The starting design was a 63-residue helical minibinder, modelled against a MerR family transcriptional regulator from Bacteroidales.

Target sequence: MDKAIEKIRFSHATRKYKYPVFEGRELIDQKTLAKMAGVSRQTVARWEELGFISRSDIGLSGNKYFVIKEVVSQLERLKDVK

Starting binder: PSPLEELEEAAESGDNQAAIEFFVRVAREWLSSEDRGSEEGIERLERAFSAQARVLDEIAAQQ

Here is the predicted structure of the unmutated complex.
Amino acid sequence: MDKAIEKIRFSHATRKYKYPVFEGRELIDQKTLAKMAGVSRQTVARWEELGFISRSDIGLSGNKYFVIKEVVSQLERLKDVK
Amino acid sequence: PSPLEELEEAAESGDNQAAIEFFVRVAREWLSSEDRGSEEGIERLERAFSAQARVLDEIAAQQ
């Protein structure tokens, strides 16, 4: 049994997406990120392969998640790339 | 239009800098909001993310 999952809280169910909140940080899996961005999961995997975004090493129950705040910062850095 | 609406229009017209700035502002505002589940907030985030996705796809195509 994976005890780490018991500490995950989800945001309110009235929104289109559910995402875990862990220690005050909003986590998002690959599937949900793809849905939010309107792209395929393959496209998100390509972005990760190219280094545009990366998953956190939080390691909840063997699942790796993007941290929304970190994704925002990662994409902000692209303003400095030509 | 408001400054945020001007950013959105520029992002949708293909301005990569505007698309990045629009996404960063919308996402950070959403993360700081206590009503992060609102439908309007989610829809705005989705539009901003979609504009950002086009920028990422353009950069990726240059690889």

The binder rested its second and third helices on a largely helical surface. Helix 2 ran along the target's Ile68, Val72, Leu75 and Lys79, while helix 3 reached from the target's Lys16 and Tyr17, past Met36 and Ala37, to Trp47 and Phe52. All structures and outcomes here came from calculation, not experiment. Each round made substitutions in the best binder so far, called the parent.

Round 1 changed proline 3 to methionine and aspartate 57 to asparagine. Pro3 had no steady contact, and Asp57 hydrogen-bonded to the target's Trp47. The pair was predicted to be advantageous, and this variant became the parent. Asn57 kept the hydrogen bond without the charge, while Met3 stayed out of the interface. A neutral amide may be easier to shield from water, but the contacts did not explain the gain.

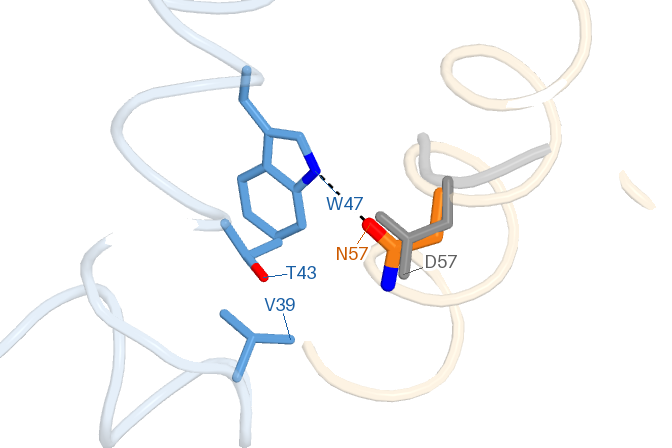
Aspartate 57 to asparagine near target Val39, Thr43 and Trp47, with the old side chain gray, the new one orange and target residues blue. Only one of the repeated predictions is pictured each time, with dashes for its possible hydrogen bonds; only those that persist from model to model count as bonds in the text.

In round 2, glutamate 29 to aspartate came with arginine 36 to lysine. Glu29 had no lasting partner, while Arg36, in a loop, formed a salt bridge with the target's Glu26. These substitutions were predicted to be tolerated, with no real change, so the parent stayed. Lys36 preserved the bridge and added packing and a backbone hydrogen bond with the target's Tyr19. Either positive side chain apparently served.

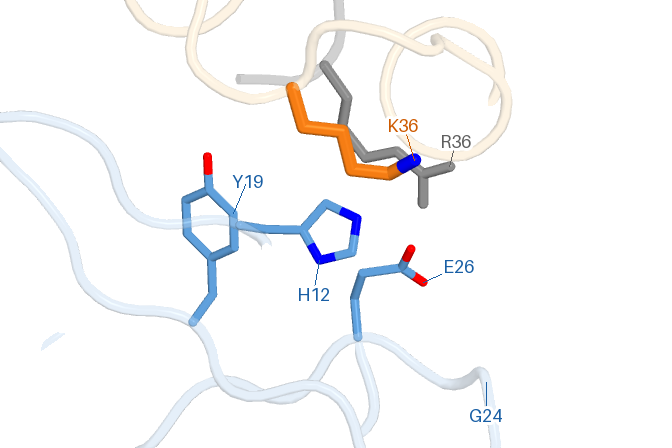
Arginine 36 to lysine, with target Tyr19 and Glu26.

Round 3 tried valine 24 to arginine and isoleucine 59 to alanine. Val24 lay against the target's Val72 and Glu76, and Ile59 against its Phe52. The change was predicted to be severely damaging, and the binder had no reliable placement. A long, charged side chain may have fitted poorly beside target Val72, while alanine offered less surface for covering the phenylalanine ring.

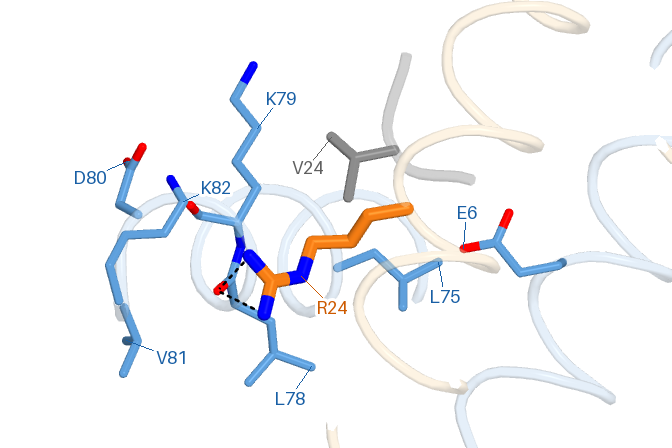
Valine 24 to arginine, with target Leu75, Leu78, Lys79 and Asp80.

Leucine 31 to phenylalanine and glutamate 46 to leucine followed in round 4. Leu31 touched the target's Ile68 and Lys69; Glu46 made a salt bridge to its Lys16 and a hydrogen bond to Tyr17. Together they were predicted to be very damaging. Phe31 additionally reached target Val72, which the binder's Arg28 no longer touched. Leu46 met target Tyr17 and Met36 but gave up both polar bonds, a loss that extra nonpolar contact probably could not repay.

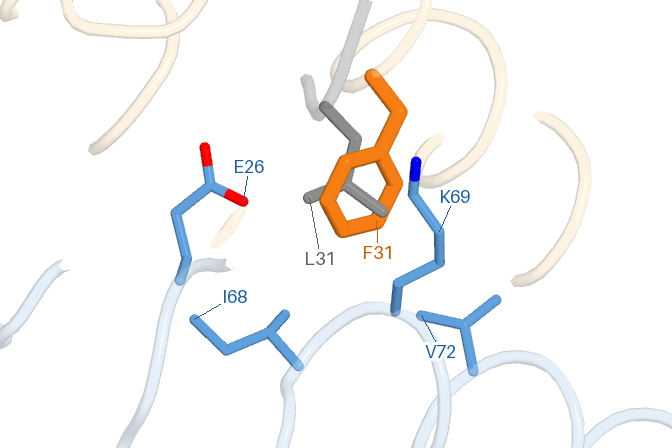
Leucine 31 to phenylalanine, with target Glu26, Ile68, Lys69 and Val72.

Round 5 changed phenylalanine 23 to tyrosine and alanine 27 to valine. Both original residues touched the target's Val72, and Phe23 also met its Leu75. This combination was predicted to be damaging. The new side chains kept the same partners, so the contacts offered no clear cause. A hydroxyl in nonpolar surroundings, or added bulk in a close fit, may have been responsible.

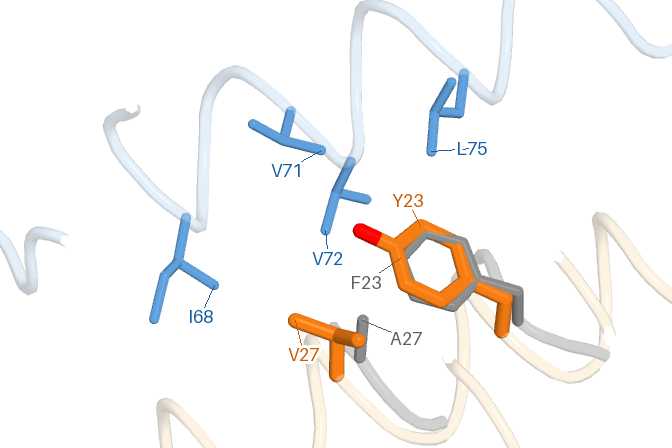
Phenylalanine 23 to tyrosine and alanine 27 to valine, with target Ile68, Val71, Val72 and Leu75.

Round 6 paired isoleucine 20 to glutamate with serine 50 to leucine. Ile20 nestled against the target's Leu78 and Lys79, and in this parent Ser50 only grazed its Met36 and Ala37. The result was predicted to be severely damaging, with no dependable binding arrangement. Glutamate put a charge where a hydrocarbon had covered target Leu78, a likely penalty, although Leu50 may also have been too bulky.

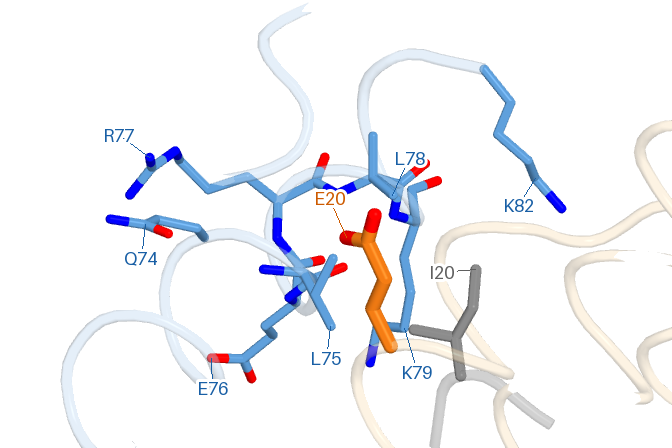
Isoleucine 20 to glutamate, laid onto the parent's pose, with target Leu75, Leu78 and Lys79.

In round 7 the substitutions were glutamate 21 to glutamine and arginine 28 to aspartate. Glu21 brushed the target's Lys79, while Arg28 leaned on its Val72 and formed a salt bridge with Glu76. They were predicted to be damaging. Gln21 had no steady contact, and Asp28 scarcely reached target Val72. The short acid probably both covered less surface and was repelled by target Glu76.

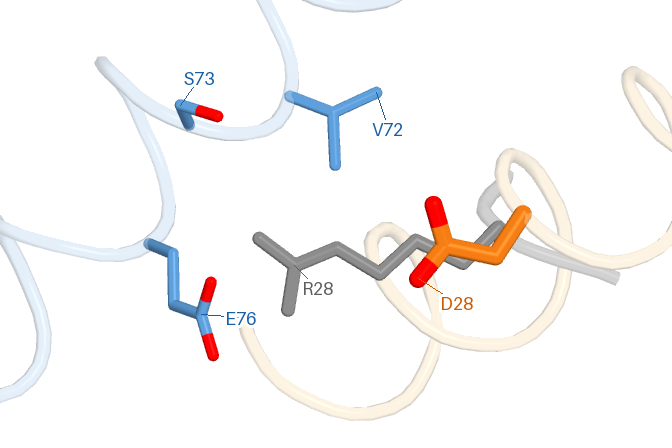
Arginine 28 to aspartate, with target Val72, Ser73 and Glu76.

Round 8 introduced glutamine 17 to asparagine and isoleucine 42 to tyrosine. Gln17 rested on the target's Lys79, and Ile42 on its Thr14 and Tyr17. The variant's changes were predicted to be damaging. Asn17 still met target Lys79, while Tyr42 kept target Tyr17 and traded Thr14 for Lys16. The larger ring may have suited that loop less well, but such modest shifts did not settle the cause.

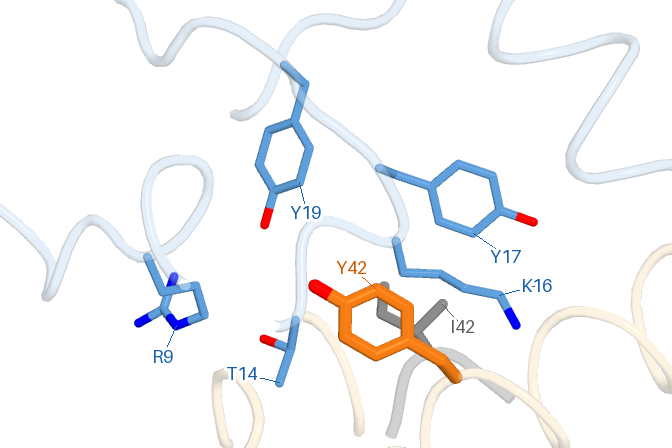
Isoleucine 42 to tyrosine, with target Thr14, Lys16, Tyr17 and Tyr19.

Tryptophan 30 to arginine and alanine 60 to lysine made up round 9. Trp30 lay against the target's Glu26 and Ile68, and Ala60 made a backbone hydrogen bond with its Arg46. These were predicted to be heavily damaging, leaving the binder's position uncertain. Arginine probably could not replace the broad ring over target Ile68, and lysine brought bulk and a like charge toward target Arg46.

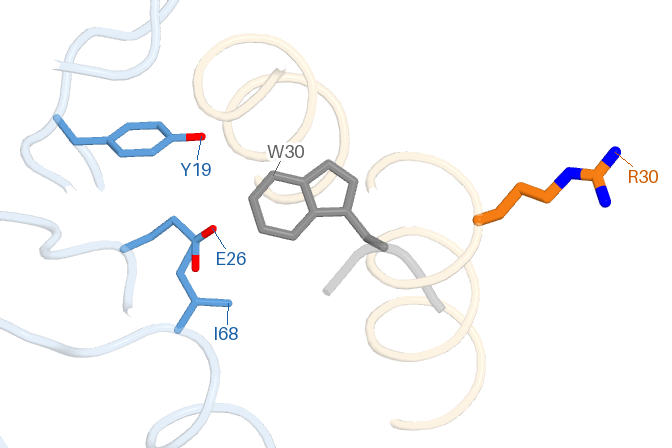
Tryptophan 30 to arginine, laid onto the parent's pose, with target Tyr19, Glu26 and Ile68.

Round 10 took valine 24 to alanine and alanine 53 to phenylalanine. Val24 touched the target's Val72 and Glu76, and Ala53 sat against its Trp47. The exchange was predicted to be severely damaging, and no convincing complex emerged. Shrinking one side chain may have left a gap, while enlarging the other may have pushed helix 3 off the tryptophan.

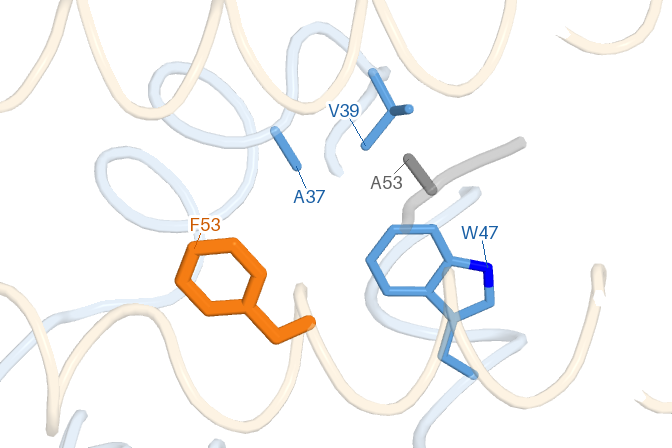
Alanine 53 to phenylalanine, laid onto the parent's pose, with target Ala37, Val39 and Trp47.

Round 11 combined alanine 53 to isoleucine with leucine 56 to histidine. Both original residues met the target's Trp47, and Leu56 also reached its Phe52 and Leu75. The pair was predicted to be very damaging, again without a trustworthy placement. Isoleucine may have crowded the site, and a polar histidine seemed poorly matched to three hydrophobic neighbours.

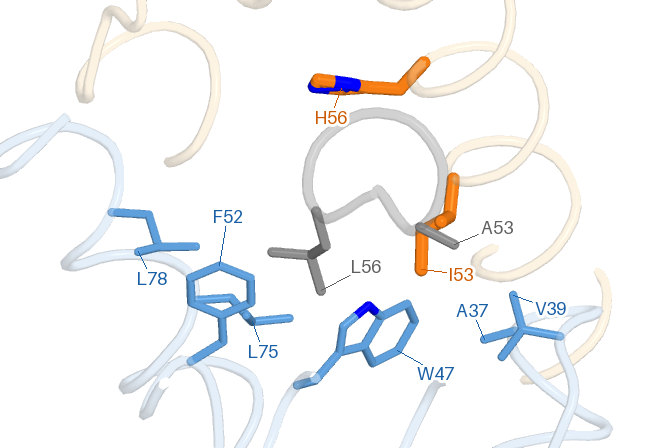
Alanine 53 to isoleucine and leucine 56 to histidine, laid onto the parent's pose, with target Trp47, Phe52 and Leu75.

Round 12 tested glutamate 6 to arginine and glutamine 52 to isoleucine. Glu6, in helix 1, had no steady target contact, and Gln52 only skimmed the target's Leu75 and Leu78. These substitutions were predicted to be advantageous and were carried into a new parent. Ile52 settled against target Leu75, while Arg6 stayed clear of the interface. Replacing an amide with a hydrocarbon beside leucine was the likelier source of the gain, though neither substitution was tested alone.

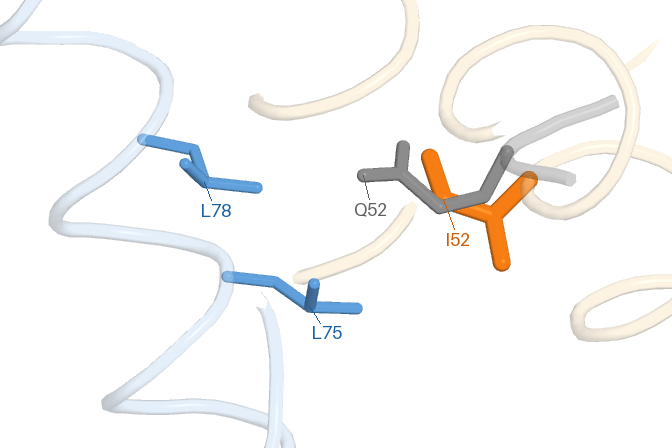
Glutamine 52 to isoleucine, with target Leu75 and Leu78.

In round 13, phenylalanine 23 to leucine accompanied alanine 60 to phenylalanine. In this parent, Phe23 touched the target's Leu75 and Ala60 its Phe52. The outcome was predicted to be severely damaging. Leu23 kept its partner and Phe60 added target Leu50, but the binder's Val24 and Arg28 lost target Val72, and its Gln63 lost Leu50. The altered side-chain sizes may have shifted the binder enough to loosen these contacts.

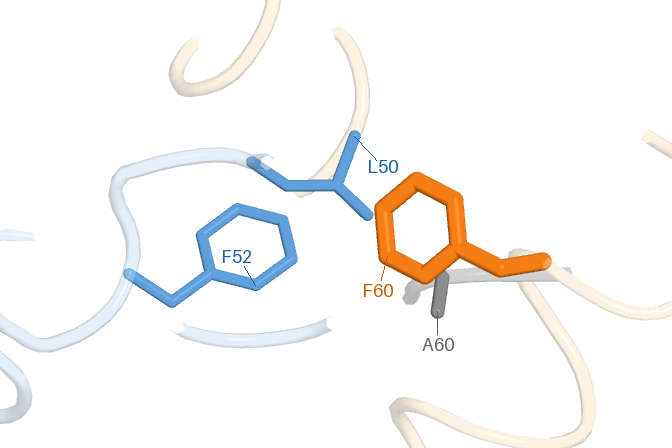
Alanine 60 to phenylalanine, with target Leu50 and Phe52.

Round 14 changed isoleucine 20 to asparagine and alanine 53 to threonine. Ile20 covered the target's Leu78 and Lys79, and Ala53 its Trp47. The two were predicted to be highly damaging, and the binder could not be placed with confidence. Both put polar groups against nonpolar surface, which probably mattered, and threonine also added a branch where room seemed scarce.

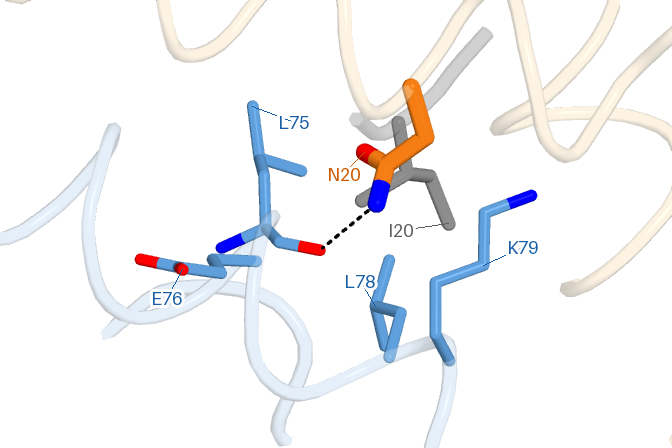
Isoleucine 20 to asparagine, with target Leu75, Glu76, Leu78 and Lys79.

Round 15 brought alanine 27 to glutamine and alanine 53 to arginine. Ala27 now lightly touched the target's Val72, while Ala53 still faced its Trp47. This was predicted to be severely damaging. Gln27 met target Val72 and Arg53 reached Val39 as well as Trp47, but the binder's Arg28 lost target Val72 and its Ile52 lost Leu75. Longer side chains may have propped the surfaces apart, gaining contacts at their neighbours' expense.

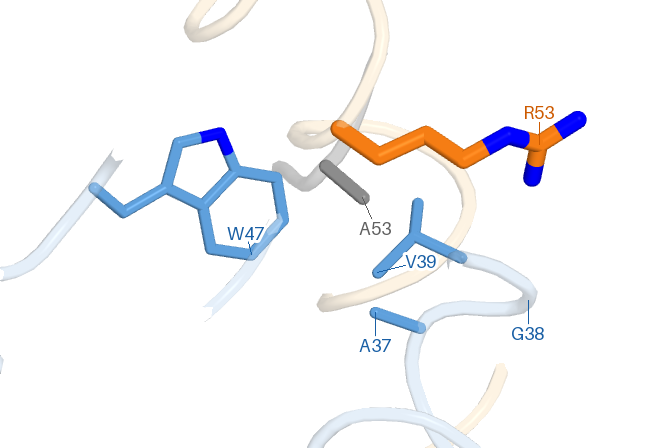
Alanine 53 to arginine, with target Ala37, Gly38, Val39 and Trp47.

Arginine 36 to valine and leucine 56 to glutamine came together in round 16. Arg36 held the salt bridge to the target's Glu26, and Leu56 lay among its Trp47, Phe52 and Leu75. The substitutions were predicted to be very damaging, with no credible bound position. Valine, unlike the earlier lysine, could not form the bridge. Glutamine, like histidine before it, was probably too polar for the hydrophobic cluster.

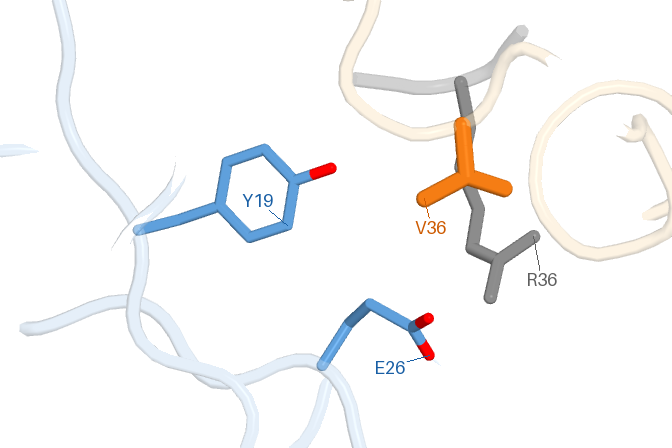
Arginine 36 to valine, laid onto the parent's pose, with target Tyr19 and Glu26.

Round 17 changed glutamine 17 to arginine and arginine 28 to tyrosine. Gln17 leaned on the target's Lys79, and Arg28 touched its Val72 and paired with Glu76. The combination was predicted to be advantageous and was kept. Arg17 formed a salt bridge with target Asp80, despite lying near the positive Lys79. Tyr28 gave up the old bridge but lay against target Lys69 and Val72. Nearby, the binder's Arg36 gained a hydrogen bond to target Tyr19, while its Glu46 lost the one to Tyr17. The new ion pair and the ring's packing may each have helped, and the bridge to target Glu76 appeared replaceable.

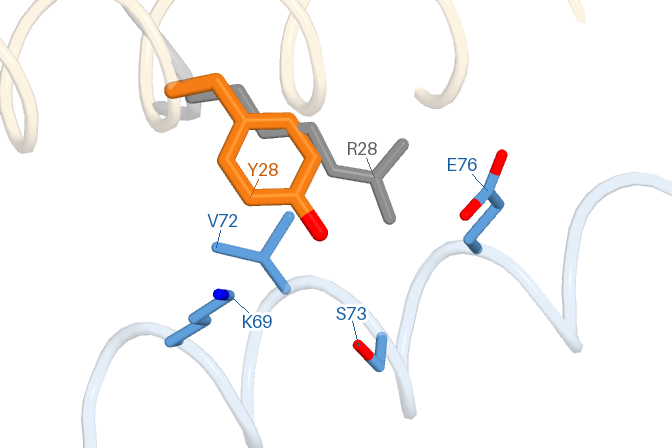
Arginine 28 to tyrosine, with target Lys69, Val72, Ser73 and Glu76.

That variant was the best overall. It carried Met3, Arg6, Arg17, Tyr28, Ile52 and Asn57, had a confidently modelled interface, and was predicted to be far better than the start.

Final binder: PSMLERLEEAAESGDNRAAIEFFVRVAYEWLSSEDRGSEEGIERLERAFSAIARVLNEIAAQQ

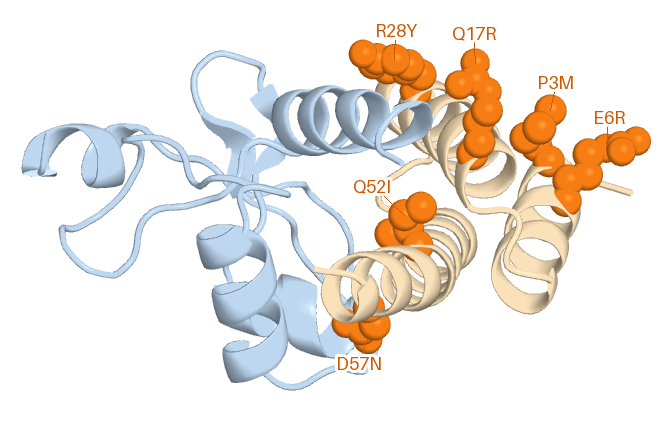
The whole final complex, with the target pale blue, the binder pale orange and side chains that differ from the start as orange spheres.

Because substitutions always came in pairs, the preferences at single positions remained inferences. The predictions favored a hydrophobic centre: the binder's Ile20, Phe23, Val24, Trp30 and Leu31 along the target's stretch from Ile68 to Lys79, and its Ile52, Leu56 and Ile59 over the target's Leu75, Trp47 and Phe52. Binder Phe49 covered target Leu33, Met36 and Ala37 but was never varied. Alanine was favored at binder positions 27, 53 and 60, where every variant with a larger residue fared worse.

Around that centre, the predictions favored a positive residue at binder position 36 for target Glu26, glutamate at 46 for target Lys16, and asparagine at 57 for target Trp47. They also favored arginine at 17, reaching target Asp80, together with tyrosine at 28 over target Lys69 and Val72. The changes they disfavored were polar groups at binder positions 20 and 56, an acid at 28, replacing the side chain at 23, 24 or 30 with those tried, and adding bulk where an alanine already fitted.